The target is OTU domain-containing protein 3.

Target sequence: MARRKSSEKCNQQQKPSTLKQKNKANSDDENFTCFKDQLKAMGLTLREIQGDGNCLFRALNDQLEGHTRNHLKYRFETVQYMKEHRSDFEPFVEDDIPFDQHLHNLGQPGTYAGNDAIVAFAKLHELVIVIHQLNTPLWQVKGTDKPNATELHLSYHNGDHYNSVRKIGDNTQGPASIRLAVSQHEV

Starting minibinder: QEYIIFSVSSSDTWIQQILWLLRENGIPDKGFPITEEELYKMPKEEFIKFVKRVKKYRKEIKKR

The structures and binding effects described here, however plausible, are computed rather than measured.

## Variant 1

Once V8Y+R23I+T35F is introduced, the binder is predicted to bind more loosely than the starting design, which remains the template. Binder position 8 loses its backbone hydrogen bond to target Lys142, and Ile23 keeps Arg23's contact with target Trp139 but not Val187. Binder Phe35 only grazes the target. The backbone bond from binder Ile4 to target Leu138 also disappears, so lost hydrogen bonding may outweigh the new packing elsewhere.

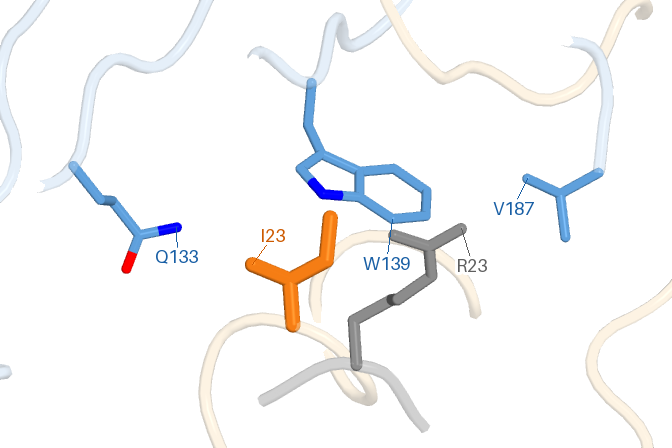
R23I, with the old side chain gray, the new one orange, and target Gln133, Trp139 and Val187 blue. Here and below, any dashes link polar atoms that lie close in one sampled model; a bond that most other predictions lack is treated as absent in the text.

## Variant 2

W14L is a predicted improvement and becomes the template. In the binder's first helix, Trp14 lies against target Asp88, Pro91 and Phe92 and hydrogen-bonds to the Ser87 backbone. Leucine keeps only the Asp88 contact, but binder Ile18 now reaches target Phe92, and binder Val51 reaches target Pro91. The smaller side chain may let the surrounding helices settle closer.

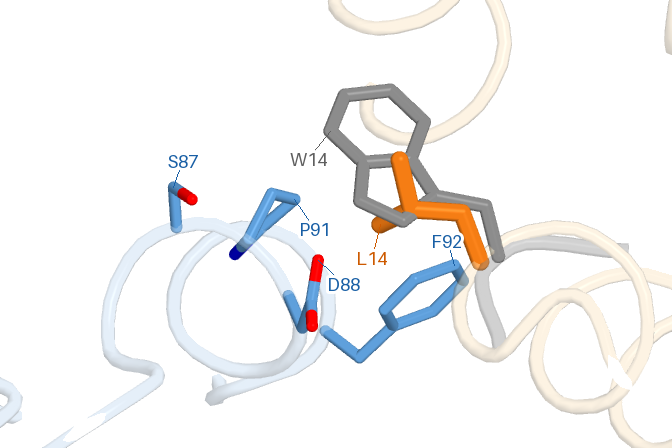
W14L beside target Ser87, Asp88, Pro91 and Phe92.

## Variant 3

Relative to the template, Q16E makes the modelled interaction much weaker, leaving no reliable binding mode. Gln16, in the binder's first helix, rests against target Lys142 and hydrogen-bonds to its backbone. Glutamate has nearly the same shape but cannot donate a hydrogen bond, so it probably forfeits that link while partly burying a charge.

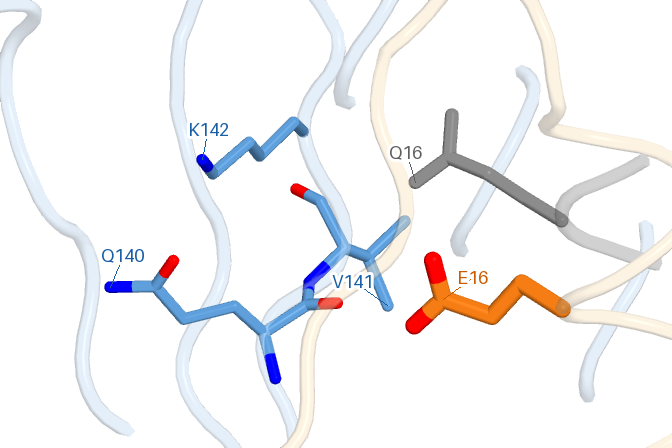
Q16E beside target Gln140, Val141 and Lys142.

## Variant 4

With L14N+R23L+K55Y, the binder is expected to bind far less avidly, and its placement becomes uncertain. In the template, binder Leu14 touches target Asp88, and binder Arg23 touches target Trp139. Lys55, in the binder's third helix, forms a salt bridge with target Asp95 and hydrogen-bonds to the backbones of Pro91 and Val93. Tyrosine cannot reproduce that charged network, although the other edits may also contribute.

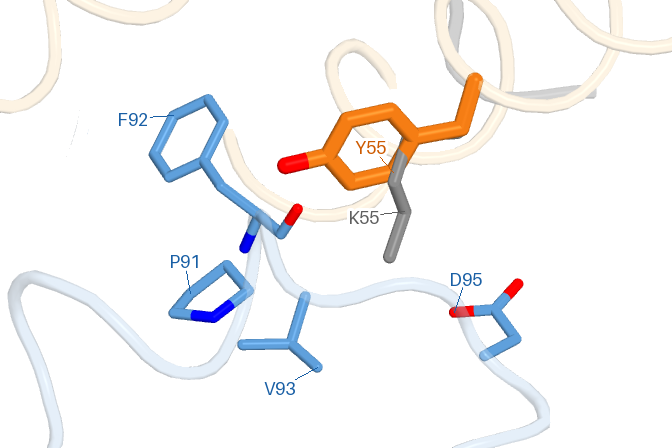
K55Y, overlaid on the template's pose, beside target Pro91, Phe92, Val93 and Asp95.

## Variant 5

Once I4D+F6Y+T13P is introduced, predicted binding tightens, and this variant becomes the template. On the binder's strand, Asp4 and Tyr6 keep their predecessors' contacts, including backbone pairing with target Leu138. Binder Pro13 retains target Asp88 but loses Phe89 and Val119. Proline may steady the start of the first helix, but the contacts do not explain the gain.

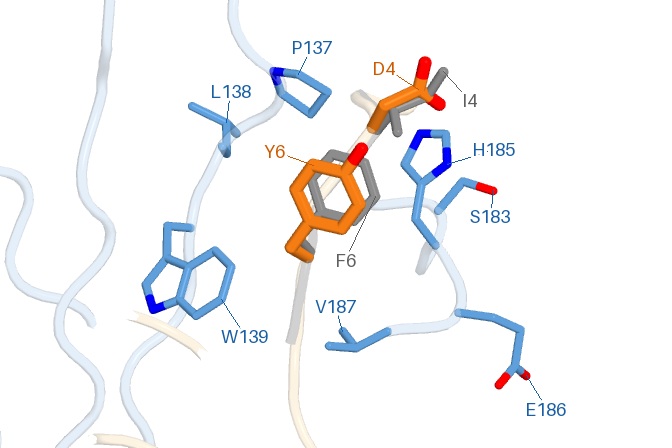
F6Y and I4D beside target Pro137, Leu138, Trp139 and His185.

## Variant 6

Y6G+Q17E+R64T is a large predicted regression, with no dependable model of the complex. Glycine removes the binder ring that lies against target Pro137, Trp139 and His185, and may loosen the strand. Q17E puts a charge where binder Gln17 hydrogen-bonds to the target's Asp88 backbone, beside Phe89 and Phe92. Either is a likelier cause than replacing binder Arg64, which has no lasting target contact.

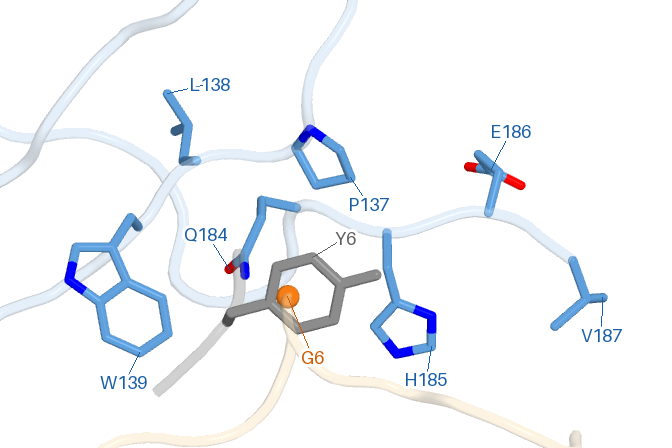
Y6G beside target Pro137, Trp139, His185 and Val187.

## Variant 7

Compared with the template, I5F+Q17E+R23Q makes the computed interaction much weaker, and no convincing arrangement emerges. Binder Ile5 fits among target Leu138, Trp139, Gln140 and Val182, where phenylalanine may be too bulky. The binder also loses the Gln17 amide again, along with the arginine resting on target Trp139, so the cause cannot be isolated.

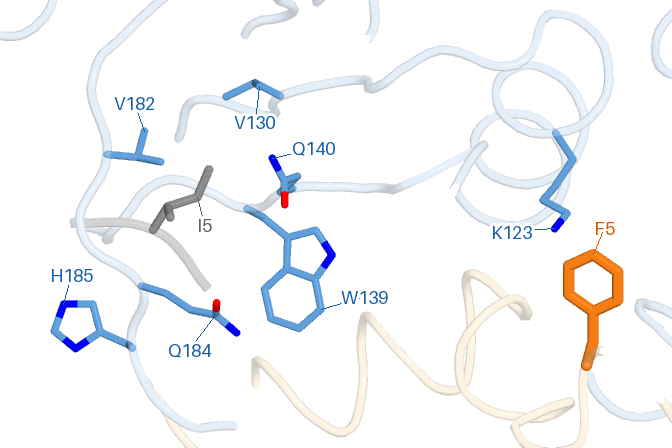
I5F, overlaid on the template's pose, among target Trp139, Gln140 and Val182.

## Variant 8

With E2A+Y6L+W20V, the binder is predicted to bind less avidly. Binder Leu6 still touches target Trp139, but loses Pro137, His185, Val187 and the backbone bond to Gln140. Binder Val20 falls short of target Tyr156, and binder Ala2 loses target Ala181. The aromatic rings appear to cover surface that smaller aliphatic groups cannot span.

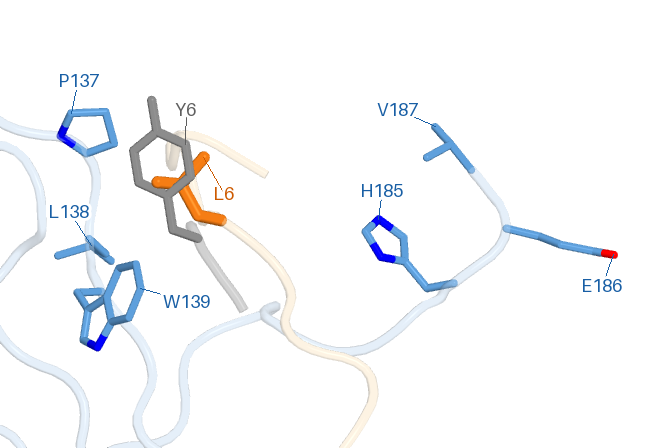
Y6L beside target Pro137, Leu138, Trp139 and His185.

## Variant 9

Once I5V+S10G+K44R is introduced, the modelled binder holds more tightly and becomes the template. Binder Val5 preserves the strand pairing and adds packing against target Ser183, while its neighbours Asp4 and Tyr6 gain hydrogen bonds to target His185. In the binder's third helix, Arg44 bonds to the backbone of target Ser87, whereas lysine has no consistent partner. Binder Gly10, like serine, only brushes the target. A better-seated strand, the new arginine contact or both could account for the gain.

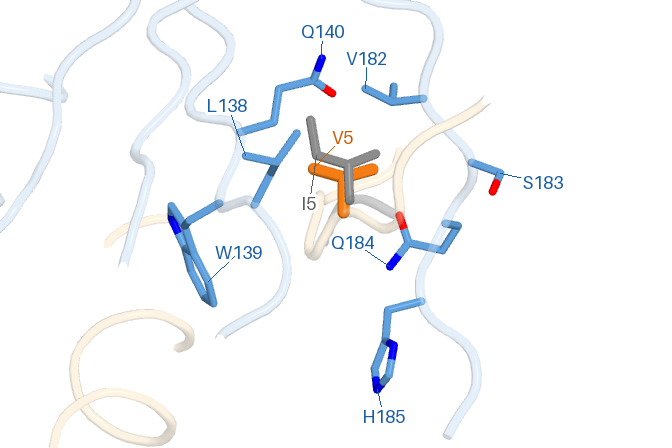
I5V among target Leu138, Trp139, Gln140, Val182 and Ser183.

## Variant 10

S9L+G10S+E24A is computed to fall far behind the template, with no trustworthy placement. Alanine cannot make the hydrogen bond from binder Glu24 to target Tyr156. Binder positions 9 and 10 scarcely meet the target, though editing them could reshape the loop before the first helix. These modest contacts do not fully explain so large a loss.

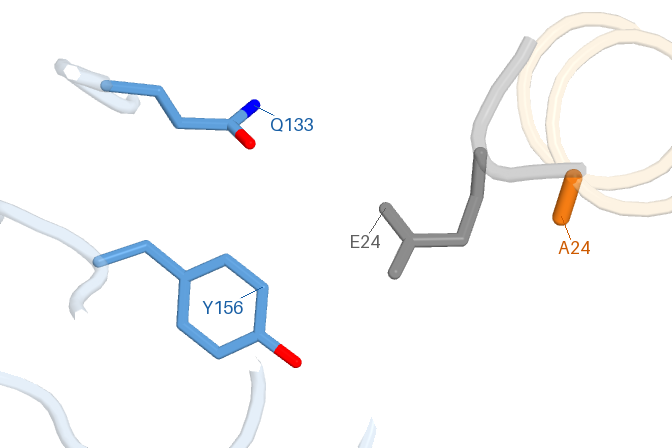
E24A beside target Gln133 and Tyr156.

## Variant 11

Relative to the template, L19G+R23S+K59F weakens the predicted interaction. Binder Gly19 gives up most of leucine's contact with target Trp139, although binder Ser23 still reaches that ring. Binder Phe59 loses a marginal contact with target Glu94. Hydrogen bonds also shift, with binder Asp4 releasing target Leu138 and binder Ser7 engaging the target's C-terminal end. Glycine plausibly costs both packing and helix stability.

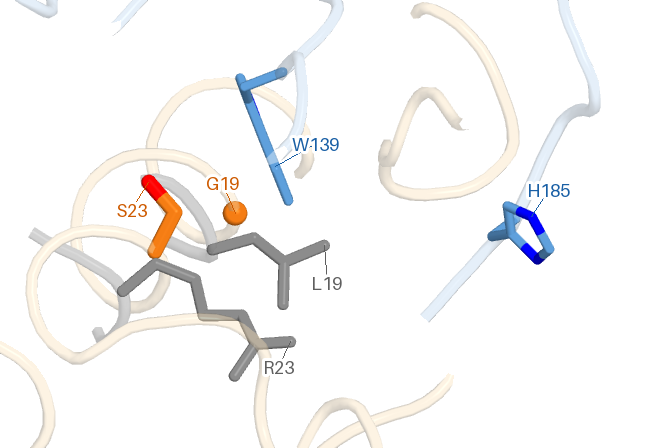
R23S and L19G beside target Trp139 and His185.

## Variant 12

With Q1N+D4E+V5T, the binder is expected to bind far less avidly. Binder Glu4 keeps the backbone bond to target Leu138 but loses aspartate's contacts with Pro137 and His185. Binder Thr5 no longer packs against target Trp139, Gln140, Val182 or Ser183. Since binder position 1 is peripheral, the likely trouble is on the strand, with a longer acid at 4 and a hydroxyl replacing a methyl at 5.

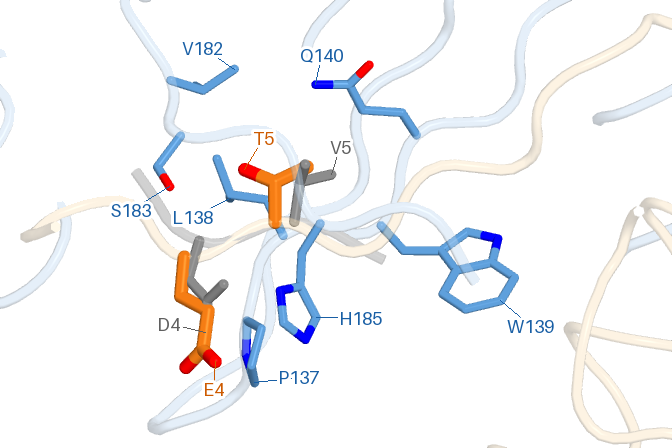
V5T and D4E beside target Pro137, Leu138, Val182 and His185.

## Variant 13

Once K62R is introduced, the binder is predicted to bind about as before, and the template is kept. Neither side chain, late in the binder's third helix, makes sustained contact with the target. Binder Asp4 loses a hydrogen bond to the backbone of target His185, at no evident cost.

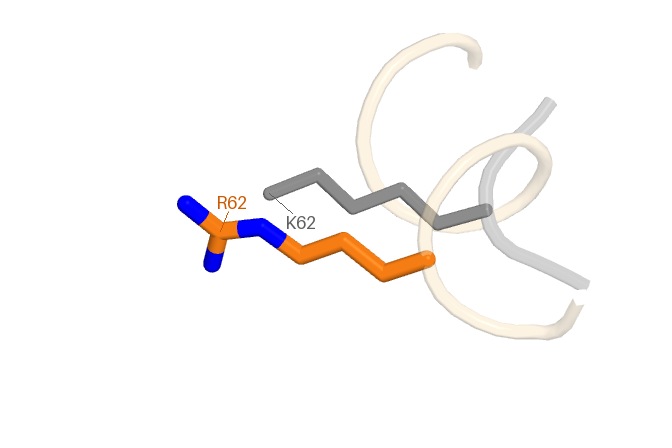
K62R, with no target residue near enough to draw.

## Variant 14

E2Q+S7D+Q17E is a large predicted regression that leaves the binding mode unresolved. In the template, binder Glu2 touches target Ala181 and Ser183, and binder Ser7 hydrogen-bonds to target Gln140. Binder Gln17 sits by target Asp88 and Asp116, which would probably repel glutamate. Every variant containing Q17E fares much worse, although none tests it alone.

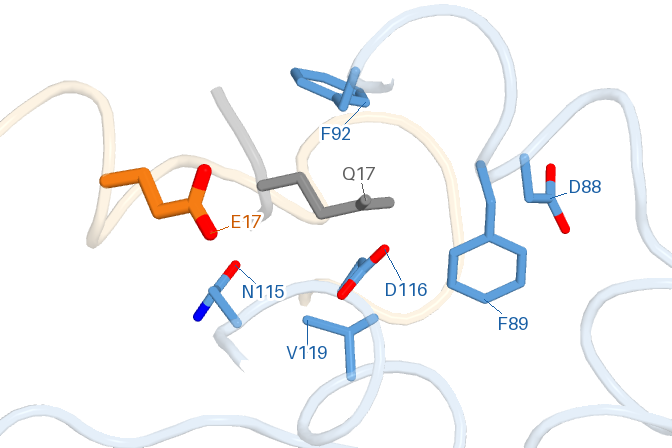
Q17E, overlaid on the template's pose, among target Asp88, Phe89, Phe92 and Asp116.

## Variant 15

Against the template, L14I+K55E+R58Y makes the modelled interaction much weaker, and the binder cannot be placed reliably. Binder Lys55 and Arg58 form salt bridges with target Asp95 and Glu94, respectively. Reversing one charge and removing the other probably turns attraction into repulsion. Isoleucine at binder position 14 may also fit differently against target Asp88 and Phe92.

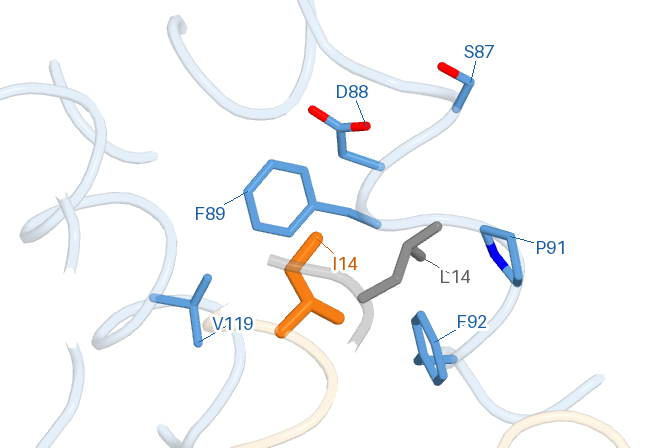
L14I beside target Asp88, Pro91 and Phe92.

## Variant 16

With Y6N+L19I+K55A, predicted binding is far less avid, and the complex has no well-supported geometry. Asparagine lacks the ring that binder Tyr6 lays against target Pro137 and Trp139, while L19I reshapes another Trp139 contact. Alanine cannot replace the salt bridge from binder Lys55 to target Asp95. Any of these changes could contribute.

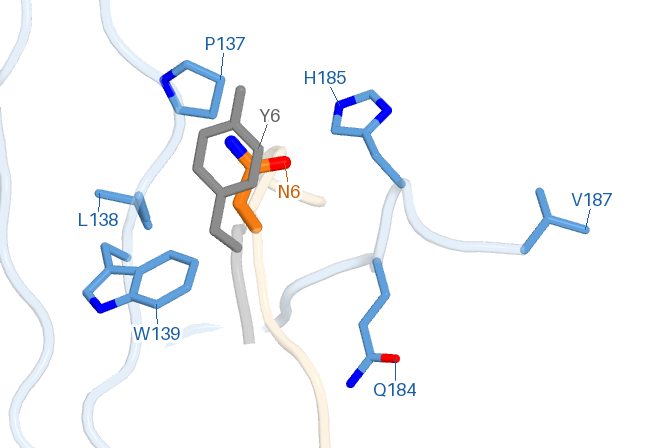
Y6N beside target Pro137, Trp139 and His185.

## The final design

The best design is variant 9, which carries I4D+I5V+F6Y+S10G+T13P+W14L+K44R and is predicted to bind far better than the start.

Final sequence: QEYDVYSVSGSDPLIQQILWLLRENGIPDKGFPITEEELYKMPREEFIKFVKRVKKYRKEIKKR

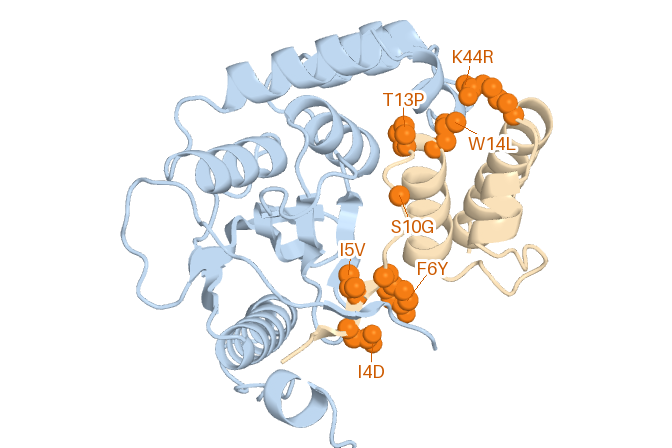
The final complex, with the target pale blue, the binder pale orange and the side chains that differ from the start as orange spheres.

The predictions favor a binder strand, positions 3 to 6, that pairs with target Leu138 and Gln140 on one side and Ala181, Ser183 and His185 on the other. It accommodates aspartate at 4 and does best with a compact hydrophobic residue at 5 and an aromatic ring at 6.

In the binder's first helix, single edits support leucine over tryptophan at 14 and glutamine over glutamate at 16. Combined edits suggest, less firmly, keeping binder Gln17 beside target Phe92, and binder Leu19, Trp20, Arg23 and Glu24 around target Trp139 and Tyr156. In the third helix, the predictions favor positive side chains at 55 and 58, facing target Asp95 and Glu94, and possibly arginine at 44.

The binder changes they disfavor are acids at 16, 17 or 55, a bulky or polar residue at 5, and the loss of the rings at 6 and 20.